# Fitting a nanobody to a hydrophobin loop surface

The site on this Hymenoscyphus hydrophobin is mostly loop, with glycines and acidic residues interspersed among a few nonpolar side chains. A binder must cover the greasy patches while supplying partners for nearby carboxylates and exposed backbone. All structures and binding changes here are computational predictions, unconfirmed by measurement.

Target sequence: MKHTIFLITTLAAWASASKQYCNTGTDGDGSCEKQGWNTFCCMNNPNEPDFQITRTVLDTSNAPNGFDNCGPGNNGKVSCCDPKEK

Starting nanobody: QVQLVESGGGLVQPGGSLRLSCAASGSGFRFYTMGWYRQAPGEQRESVASMEVGEPPKYADSVKGRFTISRDNAKNTVALQMNSLKPEDTAVYYCHAVGIRGGERNEYWGQGTQVTVSS

Numbering is sequential along each chain, not an antibody scheme. Residues belong to the nanobody unless labelled as the target's. Each mutant is compared with the template, the best design so far.

Initially, CDR1 lies across target P64, D68, C70 and V78. I100 pairs backbone to backbone with target G28, while Y32, R101, N106 and Y108 surround target D27.

## 1. Positions 28, 30 and 31

G28I/R30W/F31M is predicted to boost binding and becomes the template. Where glycine only grazed target N69, I28 reaches target T26, C70 and V78. W30 keeps arginine's contact with target P64 and trades target D68 for A63 and F67. M31 holds phenylalanine's contacts with target G28, D29 and V78, but not D68. Better nonpolar coverage is a plausible cause, though no substitution is isolated.

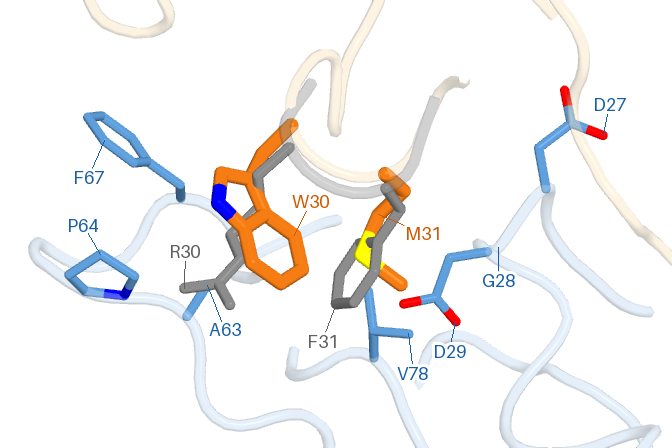
F31M and R30W near target D29, P64, F67 and V78, with old side chains gray, new ones orange and target residues blue. Here and below, any dashes link polar atoms that lie close in one sampled model; some don't hold up in repeat predictions, and the text doesn't count them.

## 2. Positions 30 and 31

W30R/M31F is far inferior by the score, and no reliable pose emerges. Both reversions disturb nonpolar contacts, W30's around target F67 and M31's at target V78. Only G28I remains, so it cannot deliver the earlier gain alone.

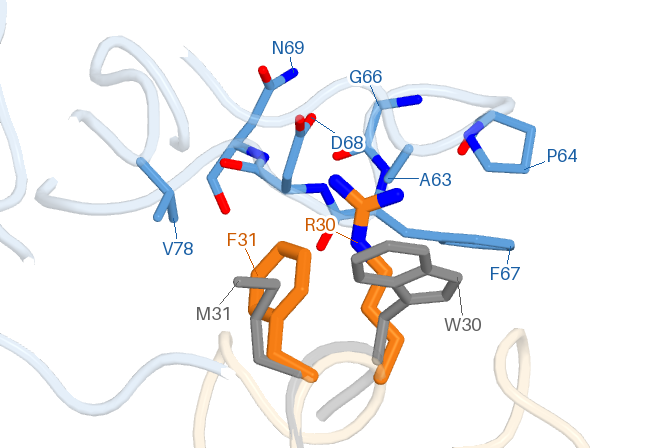
M31F and W30R overlaid on the template's pose, near target P64, F67 and V78.

## 3. Positions 102, 103 and 106

G102R/G103P/N106G is predicted to diminish binding sharply, leaving the pose uncertain. The two glycines only brushed target E33, whereas N106 hydrogen-bonded to target D27. Losing that bond or stiffening CDR3 with proline could be responsible.

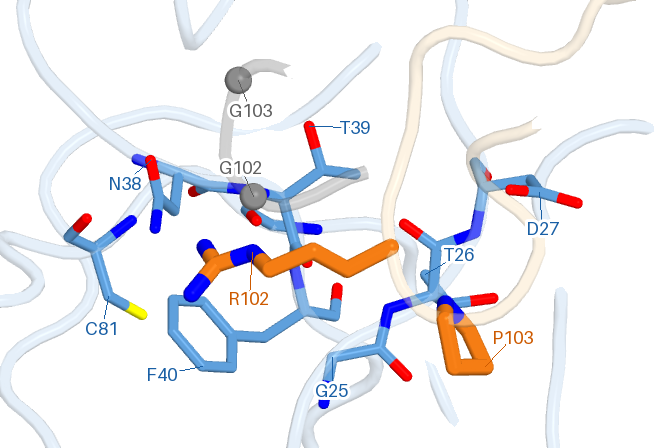
G102R and G103P superimposed on the template's pose, near target D27, N38 and F40.

## 4. Positions 28, 99 and 106

I28V/G99W/N106Y is predicted to be very harmful, with no dependable model of the complex. Valine shortens the side chain touching target C70, and tyrosine replaces an amide bonded to target D27. G99 skims target D27 and G28, where tryptophan may not fit.

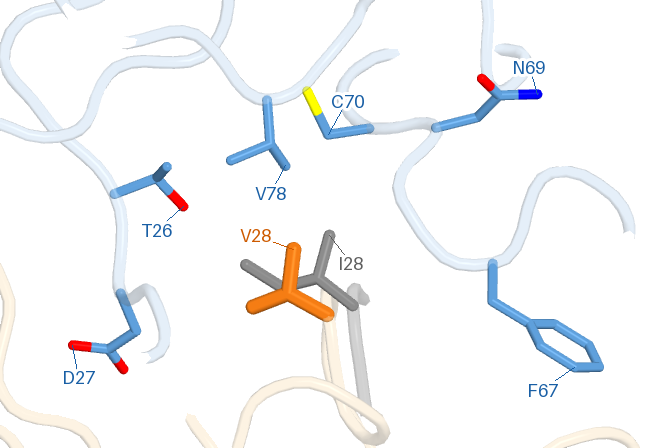
I28V placed on the template's pose, near target T26, C70 and V78.

## 5. Positions 28 and 102

I28S/G102N is predicted to be harmless but no improvement, so the template stays. S28 exchanges isoleucine's packing for a hydrogen bond to the backbone of target N69. N102 bonds to target N38, which glycine hardly reached. The polar gains may offset the lost packing.

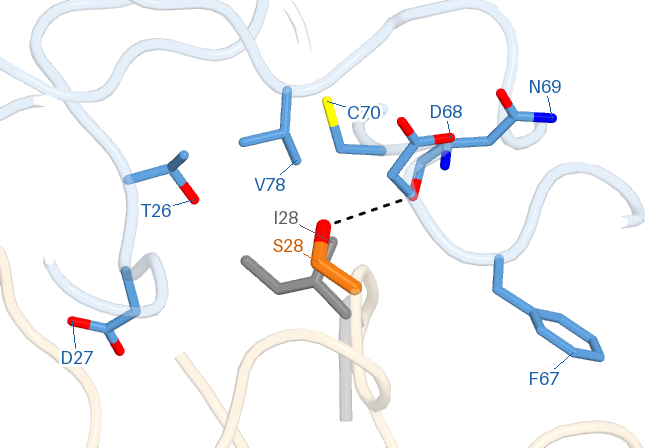
I28S beside target T26, N69, C70 and V78.

## 6. Positions 30, 99 and 101

By the score, W30L/G99Y/R101Q is greatly inferior, and its placement is unresolved. It removes the ring against target F67, adds bulk beside target D27, and neutralizes the arginine lying along target G25 and T26. Any of these could hurt.

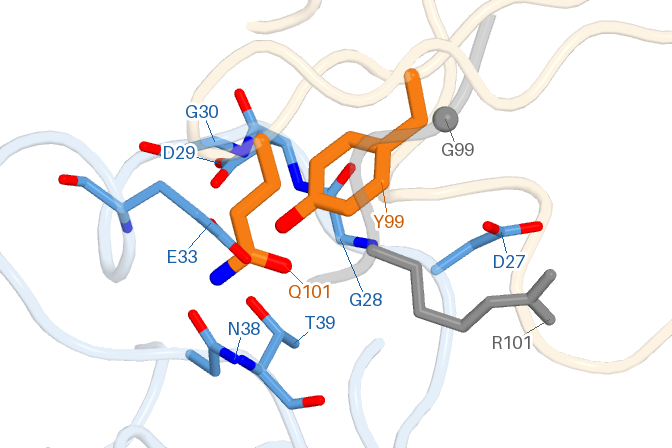
R101Q and G99Y overlaid on the template's pose, near target D27, G28 and E33.

## 7. Positions 28 and 31

I28L/M31F is predicted to diminish binding severely and yields no trustworthy pose. I28 and M31 both touch target V78, so shape may matter there beyond hydrophobicity. Phenylalanine does fit the starting design, suggesting that any cost depends on its neighbors.

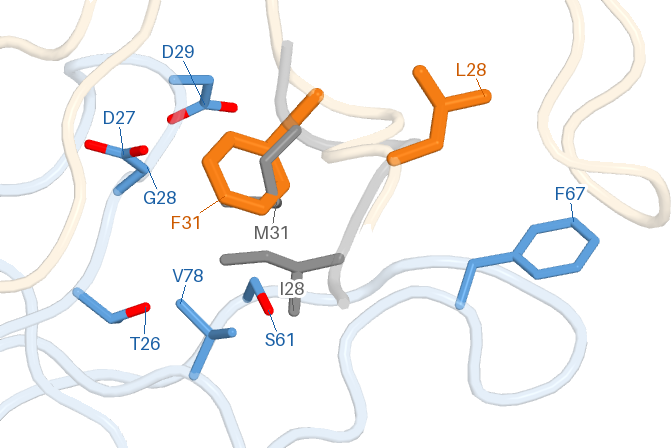
M31F and I28L set on the template's pose, near target D29, F67 and V78.

## 8. Positions 101 and 103

A large predicted loss of binding follows R101M/G103S, with no convincing docking. Methionine could mimic arginine's stalk along target G25 and T26, but offers no charge to this acidic loop. Serine may also restrict the bend at G103, which scarcely touches the target.

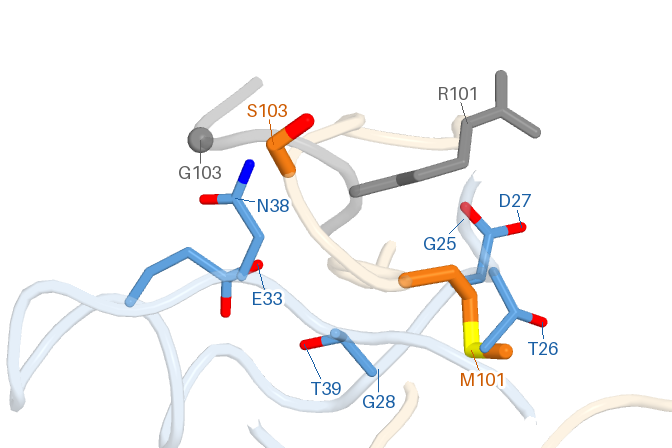
R101M and G103S superimposed on the template's pose, near target T26, D27 and E33.

## 9. Positions 30, 99 and 104

W30R/G99S/E104R is predicted to be strongly harmful, and the model cannot settle on a pose. E104 had no stable contact to lose. Likelier causes are removing tryptophan from target A63, P64 and F67, or placing a hydroxyl close to target D27 and G28.

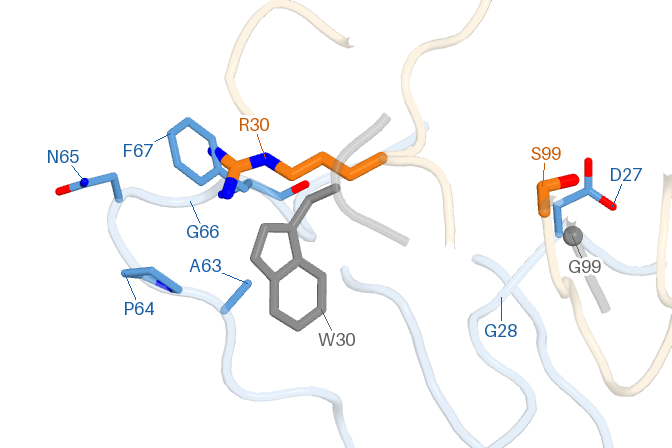
W30R and G99S overlaid on the template's pose, near target D27, P64 and F67.

## 10. Positions 102 and 103

G102Y/G103L is inferior by the score. Unlike glycine, Y102 engages extensively: it rests against target N38 and F40, bonds to the backbone of target T24, and bonds to target E33 through its own backbone. L103 finds no lasting partner. These contacts do not explain the decline, which may reflect loop strain.

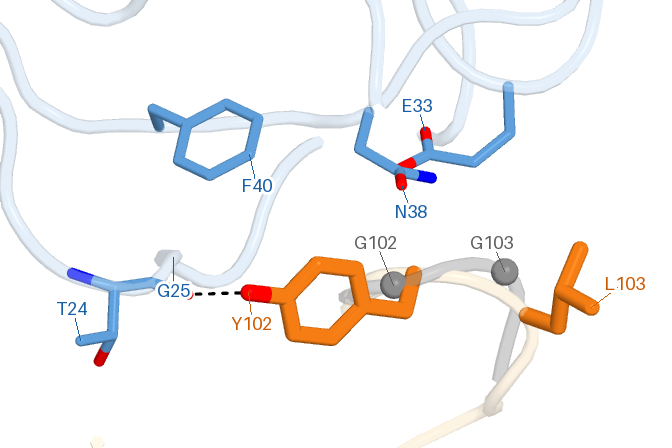
G102Y and G103L with target T24, E33, N38 and F40.

## 11. Positions 32, 99 and 106

Y32E/G99E/N106M is predicted to diminish binding drastically, with no credible pose. Y32 and N106 both hydrogen-bonded to target D27. Removing them while adding two carboxylates nearby probably turns attraction into repulsion.

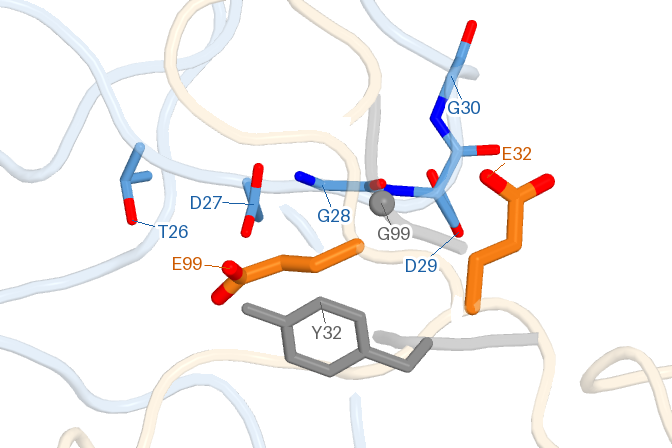
Y32E and G99E placed on the template's pose, near target D27, G28 and D29.

## 12. Positions 30 and 102

W30I/G102L is predicted to be helpful and becomes the template. I30 keeps target F67 and exchanges target A63 and P64 for D68. L102 settles against target N38 and F40, plausibly covering a surface that glycine left open. N106 loses its bond to target D27, so that bond appears dispensable here.

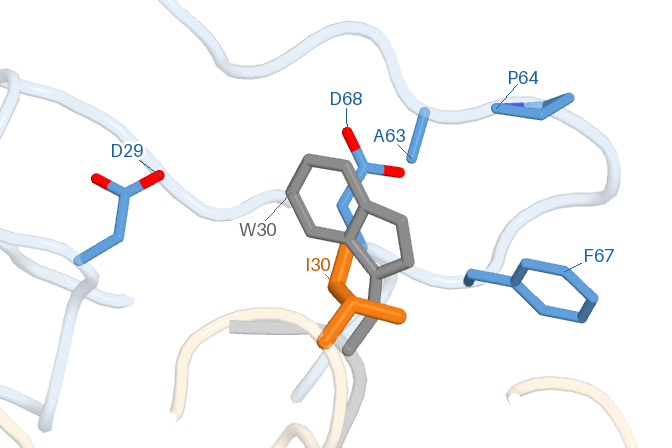
W30I beside target A63, P64, F67 and D68.

## 13. Positions 30, 102 and 104

I30W/L102Q/E104R is about level by the score and is not kept. W30 regains target A63 and P64. Q102 gives up target F40, retains N38, and hydrogen-bonds to target T24 and E33. Position 104 stays unengaged. Gains and losses may cancel.

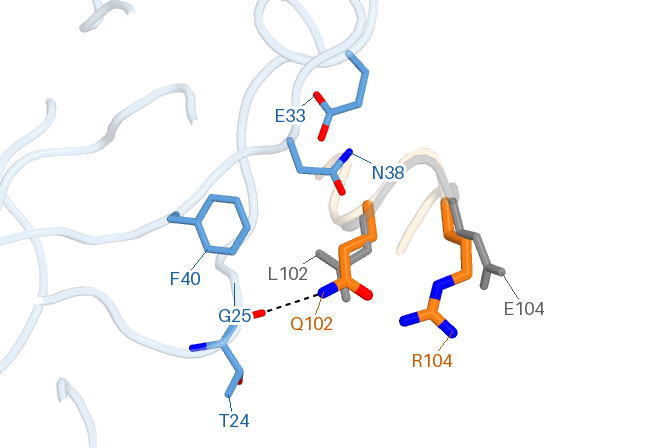
L102Q and E104R with target T24, E33, N38 and F40.

## 14. Positions 30, 53 and 99

I30W/V53I/G99A is superior by the score and is carried forward. Tryptophan again spans target A63, P64 and F67, this time with L102 retained. A99 presses against target D27, which glycine only skimmed, suggesting room for a methyl group. I53 loses valine's contact with target D29. The individual contributions remain unresolved.

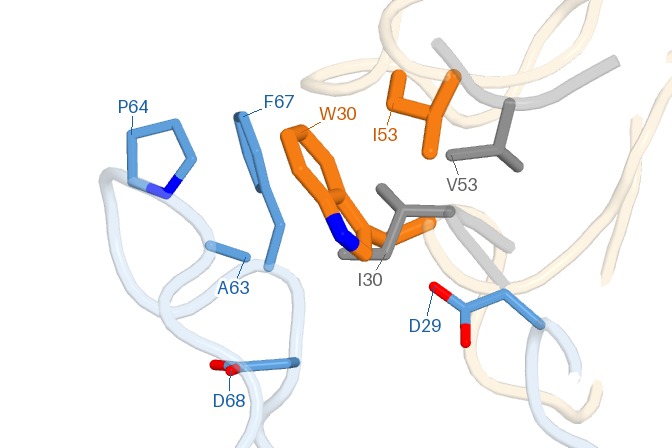
I30W and V53I near target D29, P64 and F67.

## 15. Positions 27 and 108

S27G/Y108H is predicted to boost binding, giving a new template. G27 drops serine's marginal contact with target D27. H108 keeps tyrosine's hydrogen bond to that aspartate without its packing, and N106 bonds to it again. A smaller ring may let the donors arrange better, although glycine could also relax CDR1.

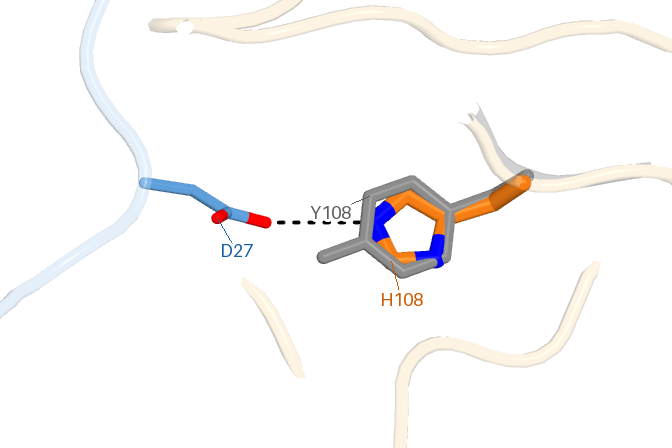
Y108H beside target D27.

## 16. Positions 32, 100 and 102

Y32Q/I100V/L102Y is predicted to be highly harmful, and the pose becomes unreliable. It removes the phenol bonded to target D27, trims the side chain against target G30 and E33, and enlarges the one at target F40. Valine can still make the backbone bond to target G28, so side-chain fit is the likelier problem.

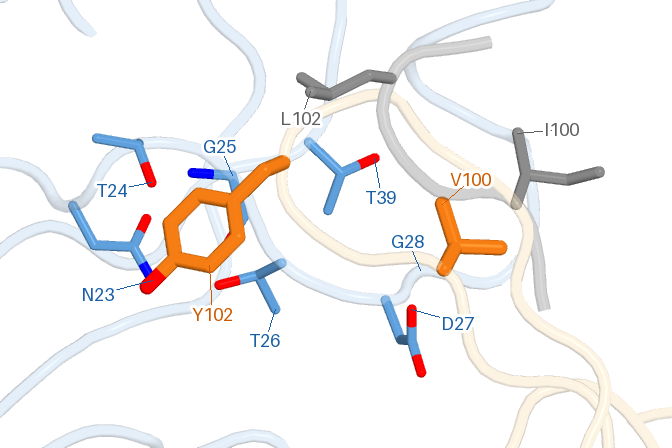
L102Y and I100V overlaid on the template's pose, near target T24, D27 and G28.

## 17. Positions 28, 30 and 99

I28K/W30R/A99S is far inferior by the score, with no secure pose, and the template stands. I28 touched target D68 and C70, W30 covered the patch around target F67, and A99 met target D27. Making all three polar probably costs more packing than positive charge can repay.

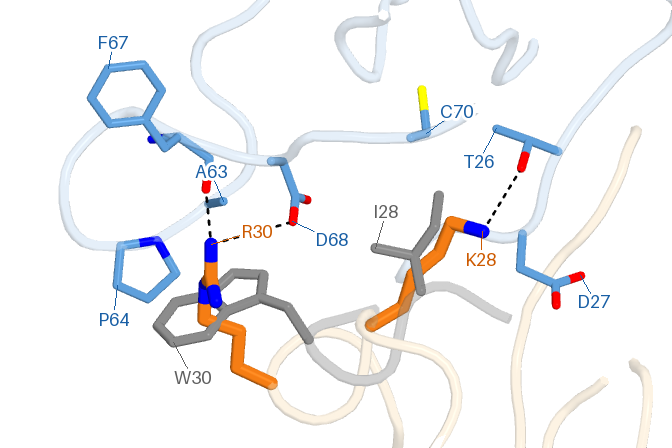
I28K and W30R superimposed on the template's pose, near target P64, F67, D68 and C70.

## What this target wants

The best design is mutant 15, carrying S27G/G28I/R30W/F31M/V53I/G99A/G102L/Y108H. It is far superior to the start by the score, and its interface is modelled with confidence.

Final sequence: QVQLVESGGGLVQPGGSLRLSCAASGGIFWMYTMGWYRQAPGEQRESVASMEIGEPPKYADSVKGRFTISRDNAKNTVALQMNSLKPEDTAVYYCHAVAIRLGERNEHWGQGTQVTVSS

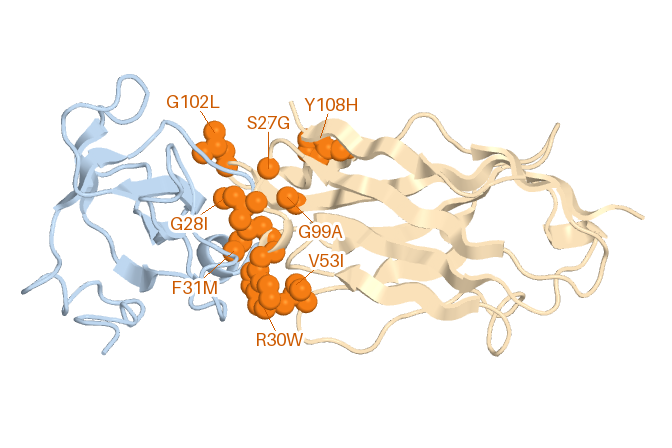
The whole final complex, with the target pale blue, the nanobody pale orange and side chains that differ from the start as orange spheres.

The predictions favor a polar center with nonpolar flanks. Target D27 takes hydrogen bonds from Y32, N106 and H108 and a salt bridge from R101. Beside it, A99 fits closely and I100 pairs with the backbone of target G28.

On one flank, the models favor W30 over target A63, P64 and F67, with framework N73 and A74 also touching that phenylalanine. I28 meets target C70 and M31 meets target V78. On the other, L102 covers target N38 and F40. Serine at 28, isoleucine at 30 and amides at 102 appear tolerated in the combinations tried.

The predictions disfavor anything larger than alanine at 99, replacing Y32, R101 or G103, tyrosine at 102, and restoring R30 or F31. These warnings all come from combined substitutions, so they mark risks without establishing single causes.